# Shaping a minibinder for enoyl-CoA hydratase

The target, a bacterial enoyl-CoA hydratase: MSPRVGAGPAAPAGVTPDGRAGSTPAARAGTDPDRPRVRYEKRDGVAWVTLDRPEVLNALDGRTHEELAAVWTDVEADPEVRVAVLTGAGDRAFSVGQDLRERVRLTEQGAGPFTIGSRDQPGWPRLTERFDLSKPVIARVNGYALGGGFELVLACDLAIAARNAVFALPEARLGLIPGAGGVFRLARQLPLKTAMGYLLTGRRLSAEQALRFGLVNEVVEPEDLDGCVARWVDDVIRSAPLSVAAIKECVHRSLDMSLEQAFATRYVWEERRMRSQDAVEGPRAFLEKRPPVWSGR

The starting binder, 87 residues long: MKLKPLSEEEFEEVANFLEELVKIADGSEEDVKEVREIVEEGRGDGLIFALLKIVDKMIKSDDPEVFSIVALGLLDYIIKKYEEENK

This is the structural model for those sequences.
């Protein structure tokens, strides 16, 4: 059950009224258990989701994953949210992936080896395994997206990157593999030999290469990133929300099907879309030469 | 659970392993030297101390990719060693 809609605007999570953050030695990464890891703000139909550990390059600790899981649950449940934007705080990184300091502590407590998936880990289902999220997520890639950070970008529906962004899945260089979907998603989002090249070698993928290969929708200078994301958000919001949800469901569920199977499958959001008020409103507004007014029903 | 401090043989094994990780990460000769220094500083404190120092270097680096790869490789080494010692 969702939290109450309409909690008033408040200071962003992780910021005290006097602007002071992390004034003690205990403020180092992973040492302040009460400090929020994710900033979550909703405005004008957009959920802004910010990984807020810039002092450690937005590394993903268990607390971050738990907060993100709650965020995605709220995004899906809140009828005022049309689209989410996921980004990193600061100007250095989107995320460098798993918090290795925390991972050391977990190993000391008996945690096993790196594995595929996150079912037994904090914050499940994570975005990479949250297959019923009907609303679109846009990655605002403000810098380094490494390992699990890159896997979060791959799990988003759209991606806009700053020119300084760098992507890598280096796990094979170390006898590991990307465990949060990198092996599955990179091969689906790039031509096969291109994806295998990056997966088998762990080499860097620049923002320009990501654009050239179609991995990101647009690349801009860092100072233009917010404006660019805003334009993509506006374009998505102009579409009927049930049409967007139906398209997302149809695309993602059908990728592993034959076309015959894809046409024979029933899609929950398409069933809702075709019986909706918006399915009538769209054509009516067009014929009446006015903008449509989407009800989401 | 704590791993034991490095023996002389273990120190050389770990130092060589981490230097190879820097090469795998396309790191510089300066990076190789720095990694060996970190392991030497941690000789009495063990592999976990060395890992934490490498992570700190990653955070402070202008290009964190080299030390992120080294840190991940050392962590995997530590996990495997822990499992062997608790078999």
């Amino acid at each position: 059950m969702s939290p109450r809609v309409g909690a008033g605007p408040a200071a962003p999570a992780g910021v005290t009224p006097d602007g002071r953050a992390g004034s003690t030695p205990a403020a180092r990464a992973g040492t302040d258990p009460d400090r929020p890891r994710v900033r979550y703000e909703k405005r004008d139909g957009v959920a802004w989701v910010t990984l807020d550990r810039p002092e450690v390059l937005n590394a993903l600790d268990g607390r971050t994953h738990e907060e993100l899981a709650a965020v995605w649950t709220d995004v899906e449940a809140d009828p005022e949210v049309r689209v989410a934007v996921l980004t990193g705080a600061g100007d250095r990184a989107f995320s460098v992936g798993q918090d290795l300091r925390e991972r050391v502590r977990l190993t000391e407590q008996g945690a096993g080896p790196f594995t595929i998936g996150s079912r037994d880990q904090p914050g499940w289902p994570r975005l990479t395994e949250r297959f019923d999220l009907s609303k679109p997520v846009i990655a605002r890639v403000n810098g380094y997206a490494l390992g699990g950070g890159f896997e979060l970008v791959l799990a988003c529906d759209l991606a806009i990157a700053a020119r300084n962004a760098v992507f890598a899945l280096p796990e094979a260089r170390l006898g590991l593999i990307p465990g949060a979907g990198g092996v599955f998603r990179l091969a689906r989002q790039l031509p096969l030999k291109t994806a295998m090249g990056y997966l088998l070698t762990g080499r860097r993928l620049s923002a320009e290469q990501a654009l050239r290969f179609g991995l990101v929708n647009e690349v801009v200078e860092p100072e233009d990133l917010d404006g660019c994301v805003a334009r993509w958000v506006d374009d998505v919001i102009r579409s009927a929300p049930l049409s967007v949800a139906a398209i997302k469901e149809c695309v993602h569920r059908s990728l592993d099907m034959s076309l015959e199977q894809a046409f024979a499958t029933r899609y929950v959001w398409e069933e809702r879309r075709m019986r909706s008020q918006d399915a009538v409103e769209g054509p009516r507004a067009f014929l009446e030469k006015r903008p449509p007014v989407w009800s989401g029903r | 659970m704590k791993l034991k401090p490095l023996s002389e043989e273990e120190f050389e094994e770990v130092a060589n392993f981490l230097e190879e990780l820097v090469k795998i990460a396309d790191g510089s000769e300066e990076d190789v030297k720095e990694v060996r220094e970190i392991v030497e500083e941690g000789r009495g404190d063990g592999l976990i101390f060395a890992l934490l120092k490498i992570v700190d270097k990653m955070i402070k680096s202008d290009d964190p990719e080299v030390f992120s790869i080294v840190a991940l490789g050392l962590l995997d080494y530590i996990i495997k060693k822990y499992e062997e010692e608790n078999k």

The target site combines hydrophobic residues, including Leu100, Val104, Phe114 and Leu174, with the charged Arg92, Arg101, Arg173 and Arg204. The binder meets it mainly through helices 3 and 4 and their connecting loop.

All structures and binding effects here are computed predictions, not measurements. Each design applies swaps to the best design so far, and residues belong to the binder unless marked as the target's.

## Helix 4 and the preceding loop

Do D63P, L75F and D76Y make the binder stickier? Asp63 hydrogen-bonds to target Tyr144 and salt-bridges target Arg204. Leu75 touches target Leu100, Arg103, Val104 and Phe114, and Asp76 touches target Leu176.

Prediction: No, less sticky. No reliable binding arrangement emerges. Losing the aspartate's bonds or crowding the interface with rings could be responsible.

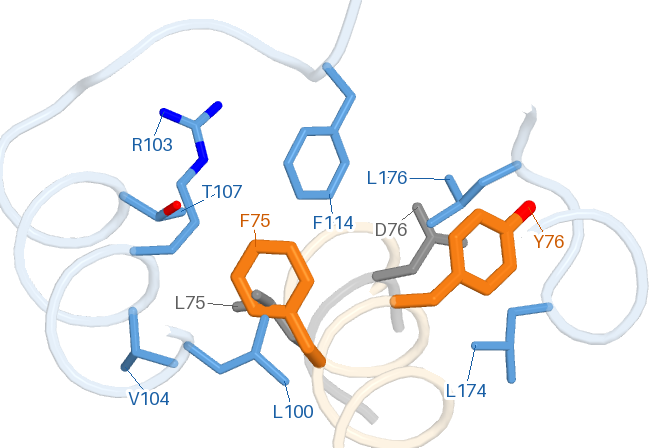
L75F and D76Y near target Val104, Phe114 and Leu176, with old side chains gray, new ones orange and target residues blue. These views use one predicted model apiece and draw its polar contacts as dashes; some don't hold up in repeat predictions, and the text doesn't count them.

Claim: L72Y with Y82F makes a better binder. Agree or disagree? Leu72 rests against target Phe114, Leu174 and Leu176, while Tyr82 grazes target Thr107 and Glu108.

Prediction: Agree, it binds better, and both swaps stay. Tyr72 trades target Leu176 for Leu100, and Phe82 settles against target Thr107 and Glu108. Better packing may explain the gain, though neither swap is tested alone.

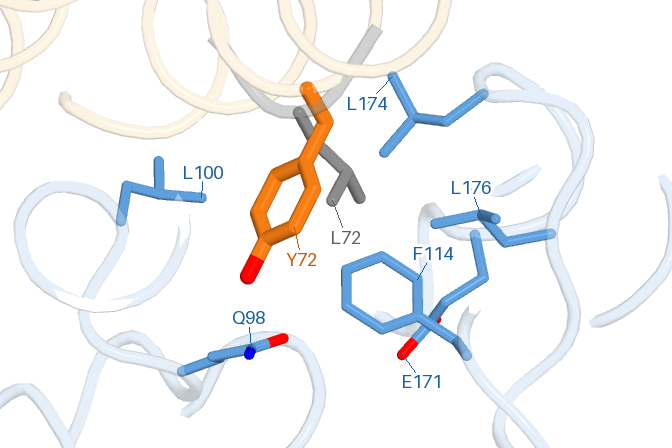
L72Y among target Leu100, Phe114 and Leu174.

Is the binder improved by D63N and F82Y? Asp63 pairs with target Arg204, and Phe82 contacts target Thr107 and Glu108.

Prediction: It appears not; binding worsens. The binder's placement becomes uncertain. Neutral asparagine cannot keep the salt bridge, a plausible cause since both designs replacing Asp63 lose ground.

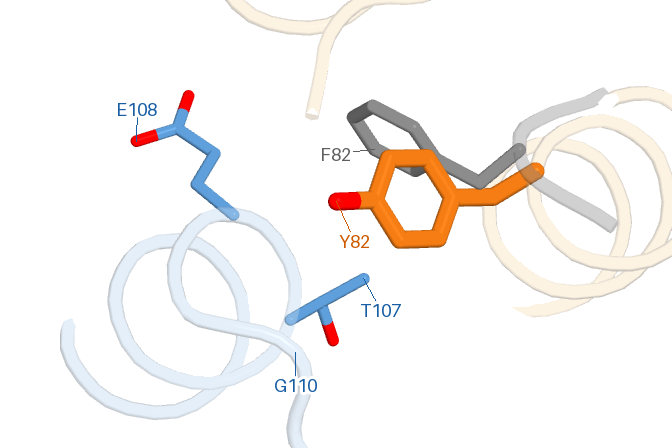
F82Y beside target Thr107 and Glu108.

## The start of helix 4

With F17Y, E65Y and S68Y, does binding match, exceed or fall short of the best design so far? Glu65 salt-bridges target Arg204; Ser68 and helix 1's Phe17 have no steady target contact.

Prediction: It exceeds it, and all three carry forward. Tyr65 lies against target Ala168 and Arg204 and hydrogen-bonds to target Gly202's backbone. Tyr68 covers target Leu146 and Pro170, while Tyr17 finds no partner. The added ring packing probably outweighs the lost salt bridge.

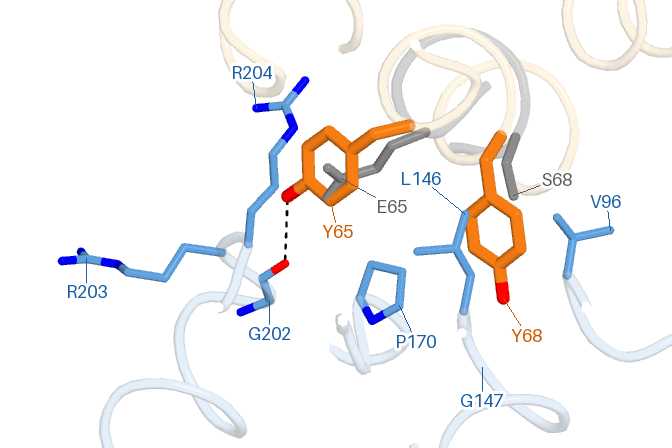
E65Y and S68Y near target Leu146, Pro170, Gly202 and Arg204.

If the binder carried A25D, Y65E and F82K, would binding strengthen? Tyr65 holds the contacts just described. Helix 1's Ala25 brushes target Arg173 and Arg204, and Phe82 now only skims target Thr107 and Glu108.

Prediction: No, it would weaken sharply. There is no dependable complex to inspect, but exchanging two aromatic rings for charged groups may cost packing.

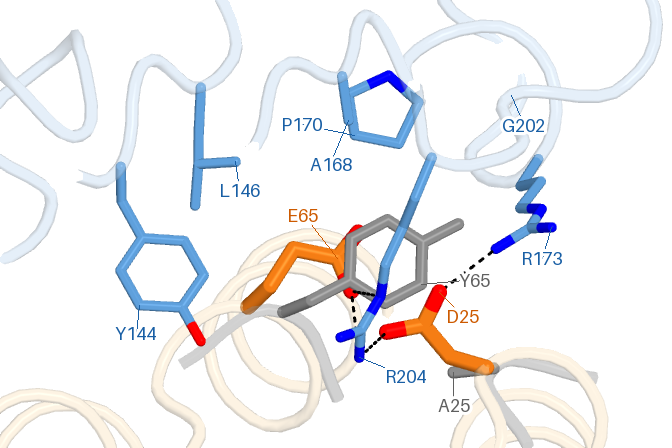
Y65E and A25D near target Arg173, Gly202 and Arg204.

## Across the three contacting helices

What's L51M likely to do to binding? Leu51, on helix 3, touches target Val104.

Prediction: Likely enhance it, so Met51 stays. It reaches target Leu100 as well as Val104, and Ile78 gains contact with that valine. Methionine's longer, flexible chain may fit this hydrophobic patch better.

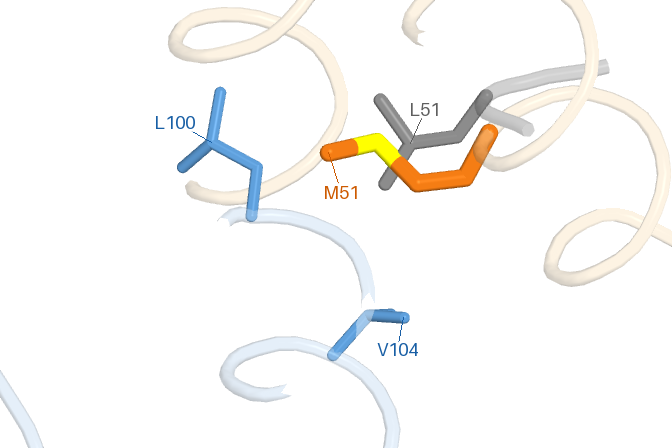
L51M beside target Leu100 and Val104.

Do Y65E, Y68S and F82Y make the binder stickier? Tyr65 contacts target Ala168, Arg173, Gly202 and Arg204. Tyr68 covers target Leu146 and Pro170, and Phe82 meets target Thr107 and Glu108.

Prediction: No, far less sticky. With these starting residues restored, the binder has no convincing placement. Stripping the rings from positions 65 and 68 is the likeliest reason.

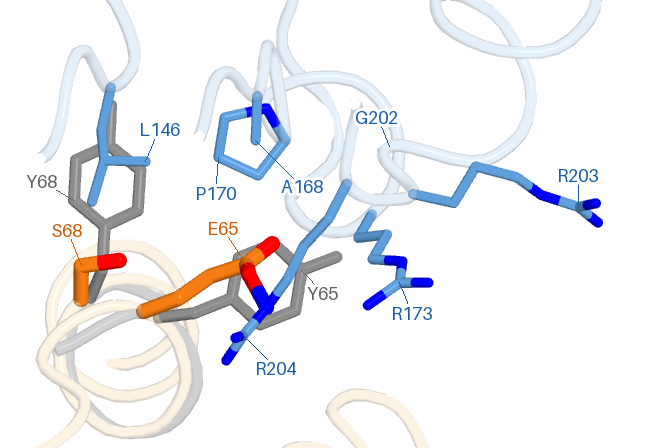
Y65E and Y68S near target Leu146, Pro170 and Arg204.

Claim: V14L beats the best design so far. Agree or disagree? Val14, on helix 1, makes no lasting target contact.

Prediction: Disagree; it's about equal, and Val14 remains. Leucine also stays off the target, which probably explains why the extra carbon matters little.

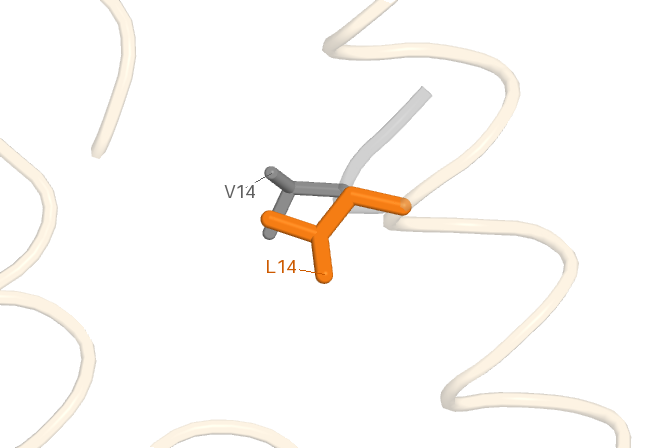
V14L, with no target residue close enough to draw.

## Around target Leu174 and Arg204

Is the binder improved by Y72V and D76N? Tyr72 contacts target Leu100, Phe114 and Leu174, while Asp76 hardly reaches target Leu174 and Leu176.

Prediction: It appears so, and both are kept. Val72 still meets target Leu100 and Leu174, and Asn76 hydrogen-bonds to the latter's backbone. Unlike charged aspartate, asparagine can donate a hydrogen bond, which may help, though the smaller valine could also contribute.

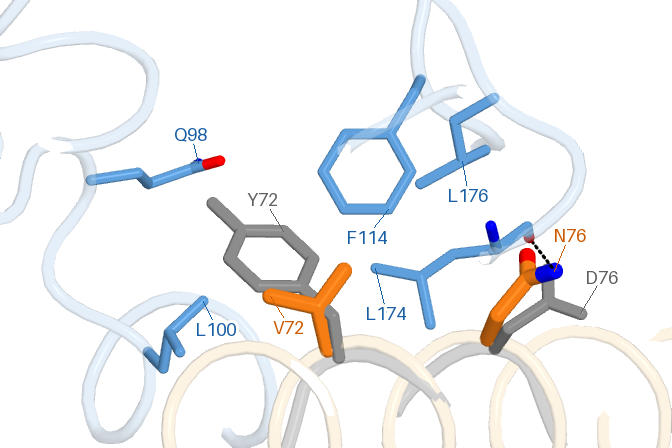
Y72V and D76N near target Leu100, Phe114 and Leu174.

Does Y65Q retain, exceed or fall short of the current binding? Tyr65 leans on target Ala168 and Arg204 and bonds to target Gly202's backbone.

Prediction: It falls short. Gln65 touches target Leu146 and hydrogen-bonds to target Arg204, but loses target Ala168 and Gly202. This lone swap suggests that tyrosine's ring and reach matter more than simply having a hydrogen bond.

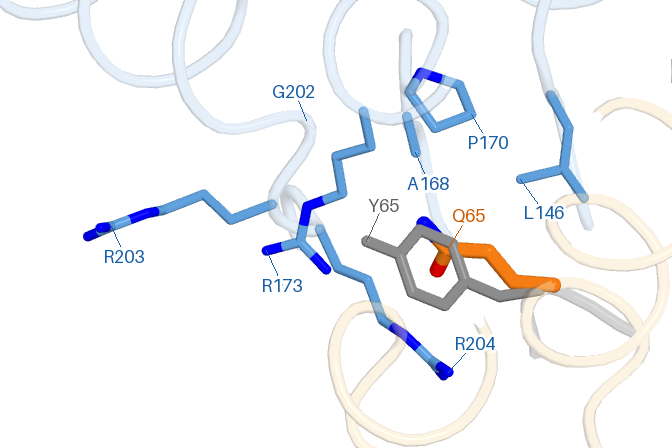
Y65Q among target Leu146, Ala168, Gly202 and Arg204.

If the binder carried L21F and M51S, would binding strengthen? Leu21, on helix 1, touches target Leu174, and Met51 now touches just target Val104.

Prediction: No, it would weaken. Both replacements keep those partners, so the contacts offer no clear explanation. Small, polar serine may cover the valine poorly.

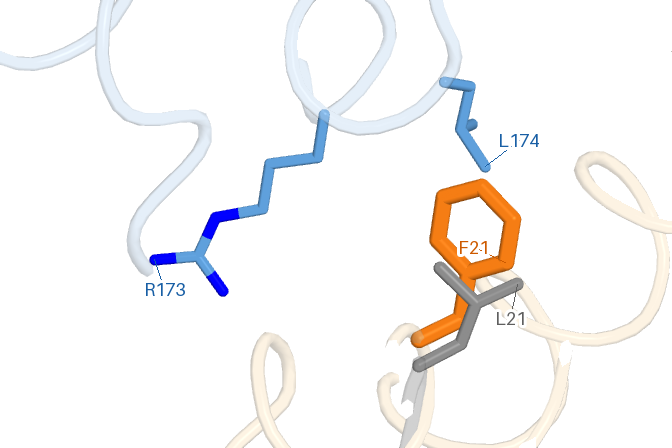
L21F beside target Arg173 and Leu174.

What are D62I and N76I likely to do to binding? Asp62, in the loop, grazes target Tyr144; Asn76 bonds to target Leu174's backbone.

Prediction: Likely diminish it greatly. Ile62 gains a backbone hydrogen bond to target Arg92 as Ser61 loses its own. Ile76 meets target Leu174 and Leu176, but its side chain cannot hydrogen-bond, and helix 1 loses packing. Those losses may outweigh the new contacts.

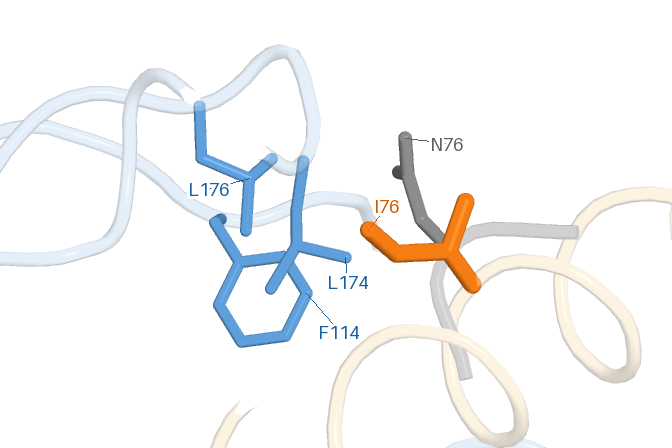
N76I near target Phe114, Leu174 and Leu176.

## The ends of the helices

Do I24E, F82Y and E85Q make the binder stickier? Ile24, on helix 1, meets target Arg173 through packing and a backbone hydrogen bond. Late in helix 4, Phe82 touches target Thr107 and Glu108, while Glu85 has no steady partner.

Prediction: Yes, stickier, and all three stay. Glu24 keeps only the backbone bond, Tyr82 keeps the same partners, and Gln85 remains free. These contacts don't explain the gain, though glutamate may suit the target's nearby arginines.

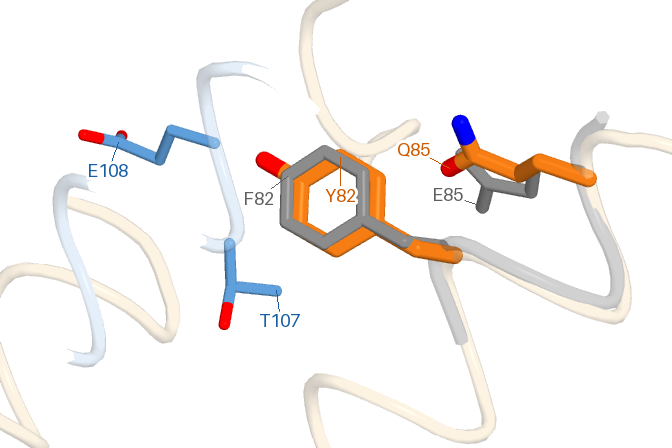
F82Y and E85Q, with target Thr107 and Glu108.

Claim: I59E, Y65D and Y68F improve on the best design so far. Agree or disagree? Ile59, on helix 3, contacts target Val56 and Arg92. Tyr65 meets target Ala168, Gly202, Arg203 and Arg204, and Tyr68 covers target Leu146 and Pro170.

Prediction: Disagree; it binds far worse. Glu59 and Asp65 form salt bridges with target Arg101 and Arg204 respectively, and Phe68 adds target Leu100. However, the hydrogen bonds to target Gly202 and Tyr144 vanish. The new charge pairs may not repay those losses and the cost of shedding water.

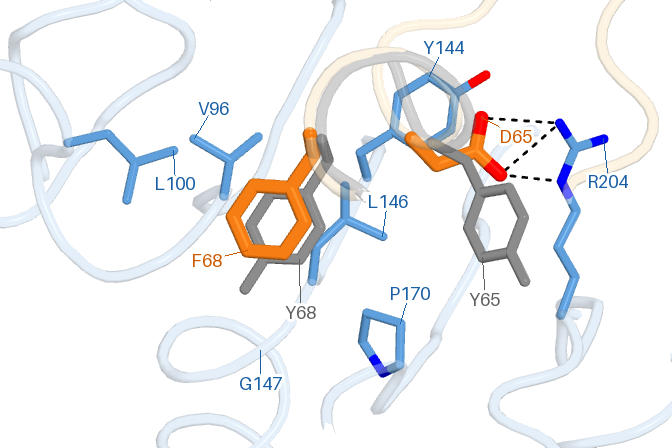
Y65D and Y68F near target Leu100, Tyr144, Leu146 and Arg204.

## What this target wants

The best design overall is the one that adds I24E, F82Y and E85Q, predicted to bind far better than the start: MKLKPLSEEEFEEVANYLEELVKEADGSEEDVKEVREIVEEGRGDGLIFAMLKIVDKMIKSDDPYVFYIVAVGLLNYIIKKYEEQNK

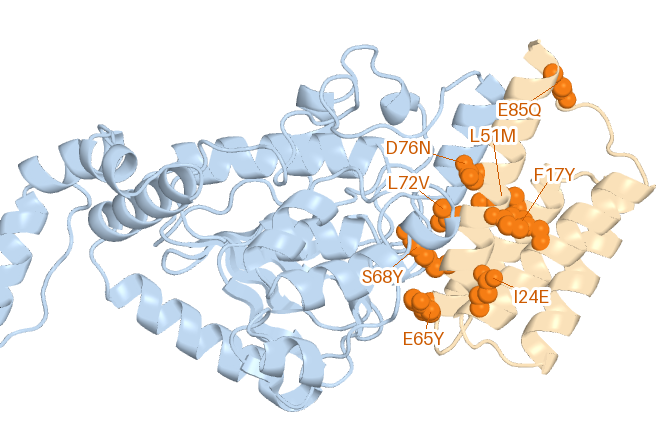
The final complex, with the target pale blue, the binder pale orange and changed side chains as orange spheres.

The predictions favor hydrophobic coverage of target Leu100, Val104 and Phe114, supplied by Met51, Val72, Leu75, Ile78 and Ile79. They also favor tyrosine at 65, reaching target Gly202, and a ring at 68 over target Leu146 and Pro170. Only Met51 and Tyr65 are backed by single swaps.

Around that packing, the favored design uses well-placed polar groups: Asn76 for target Leu174's backbone, Asp56 for target Arg101, and Asp63 for target Tyr144 and Arg204. Position 82 accommodates phenylalanine or tyrosine.

The predictions discourage glutamine or acids at 65, despite the neighboring target arginine. More tentatively, since these swaps come in groups, they disfavor replacing Asp63, putting serine at 51, or placing isoleucine or tyrosine at 76.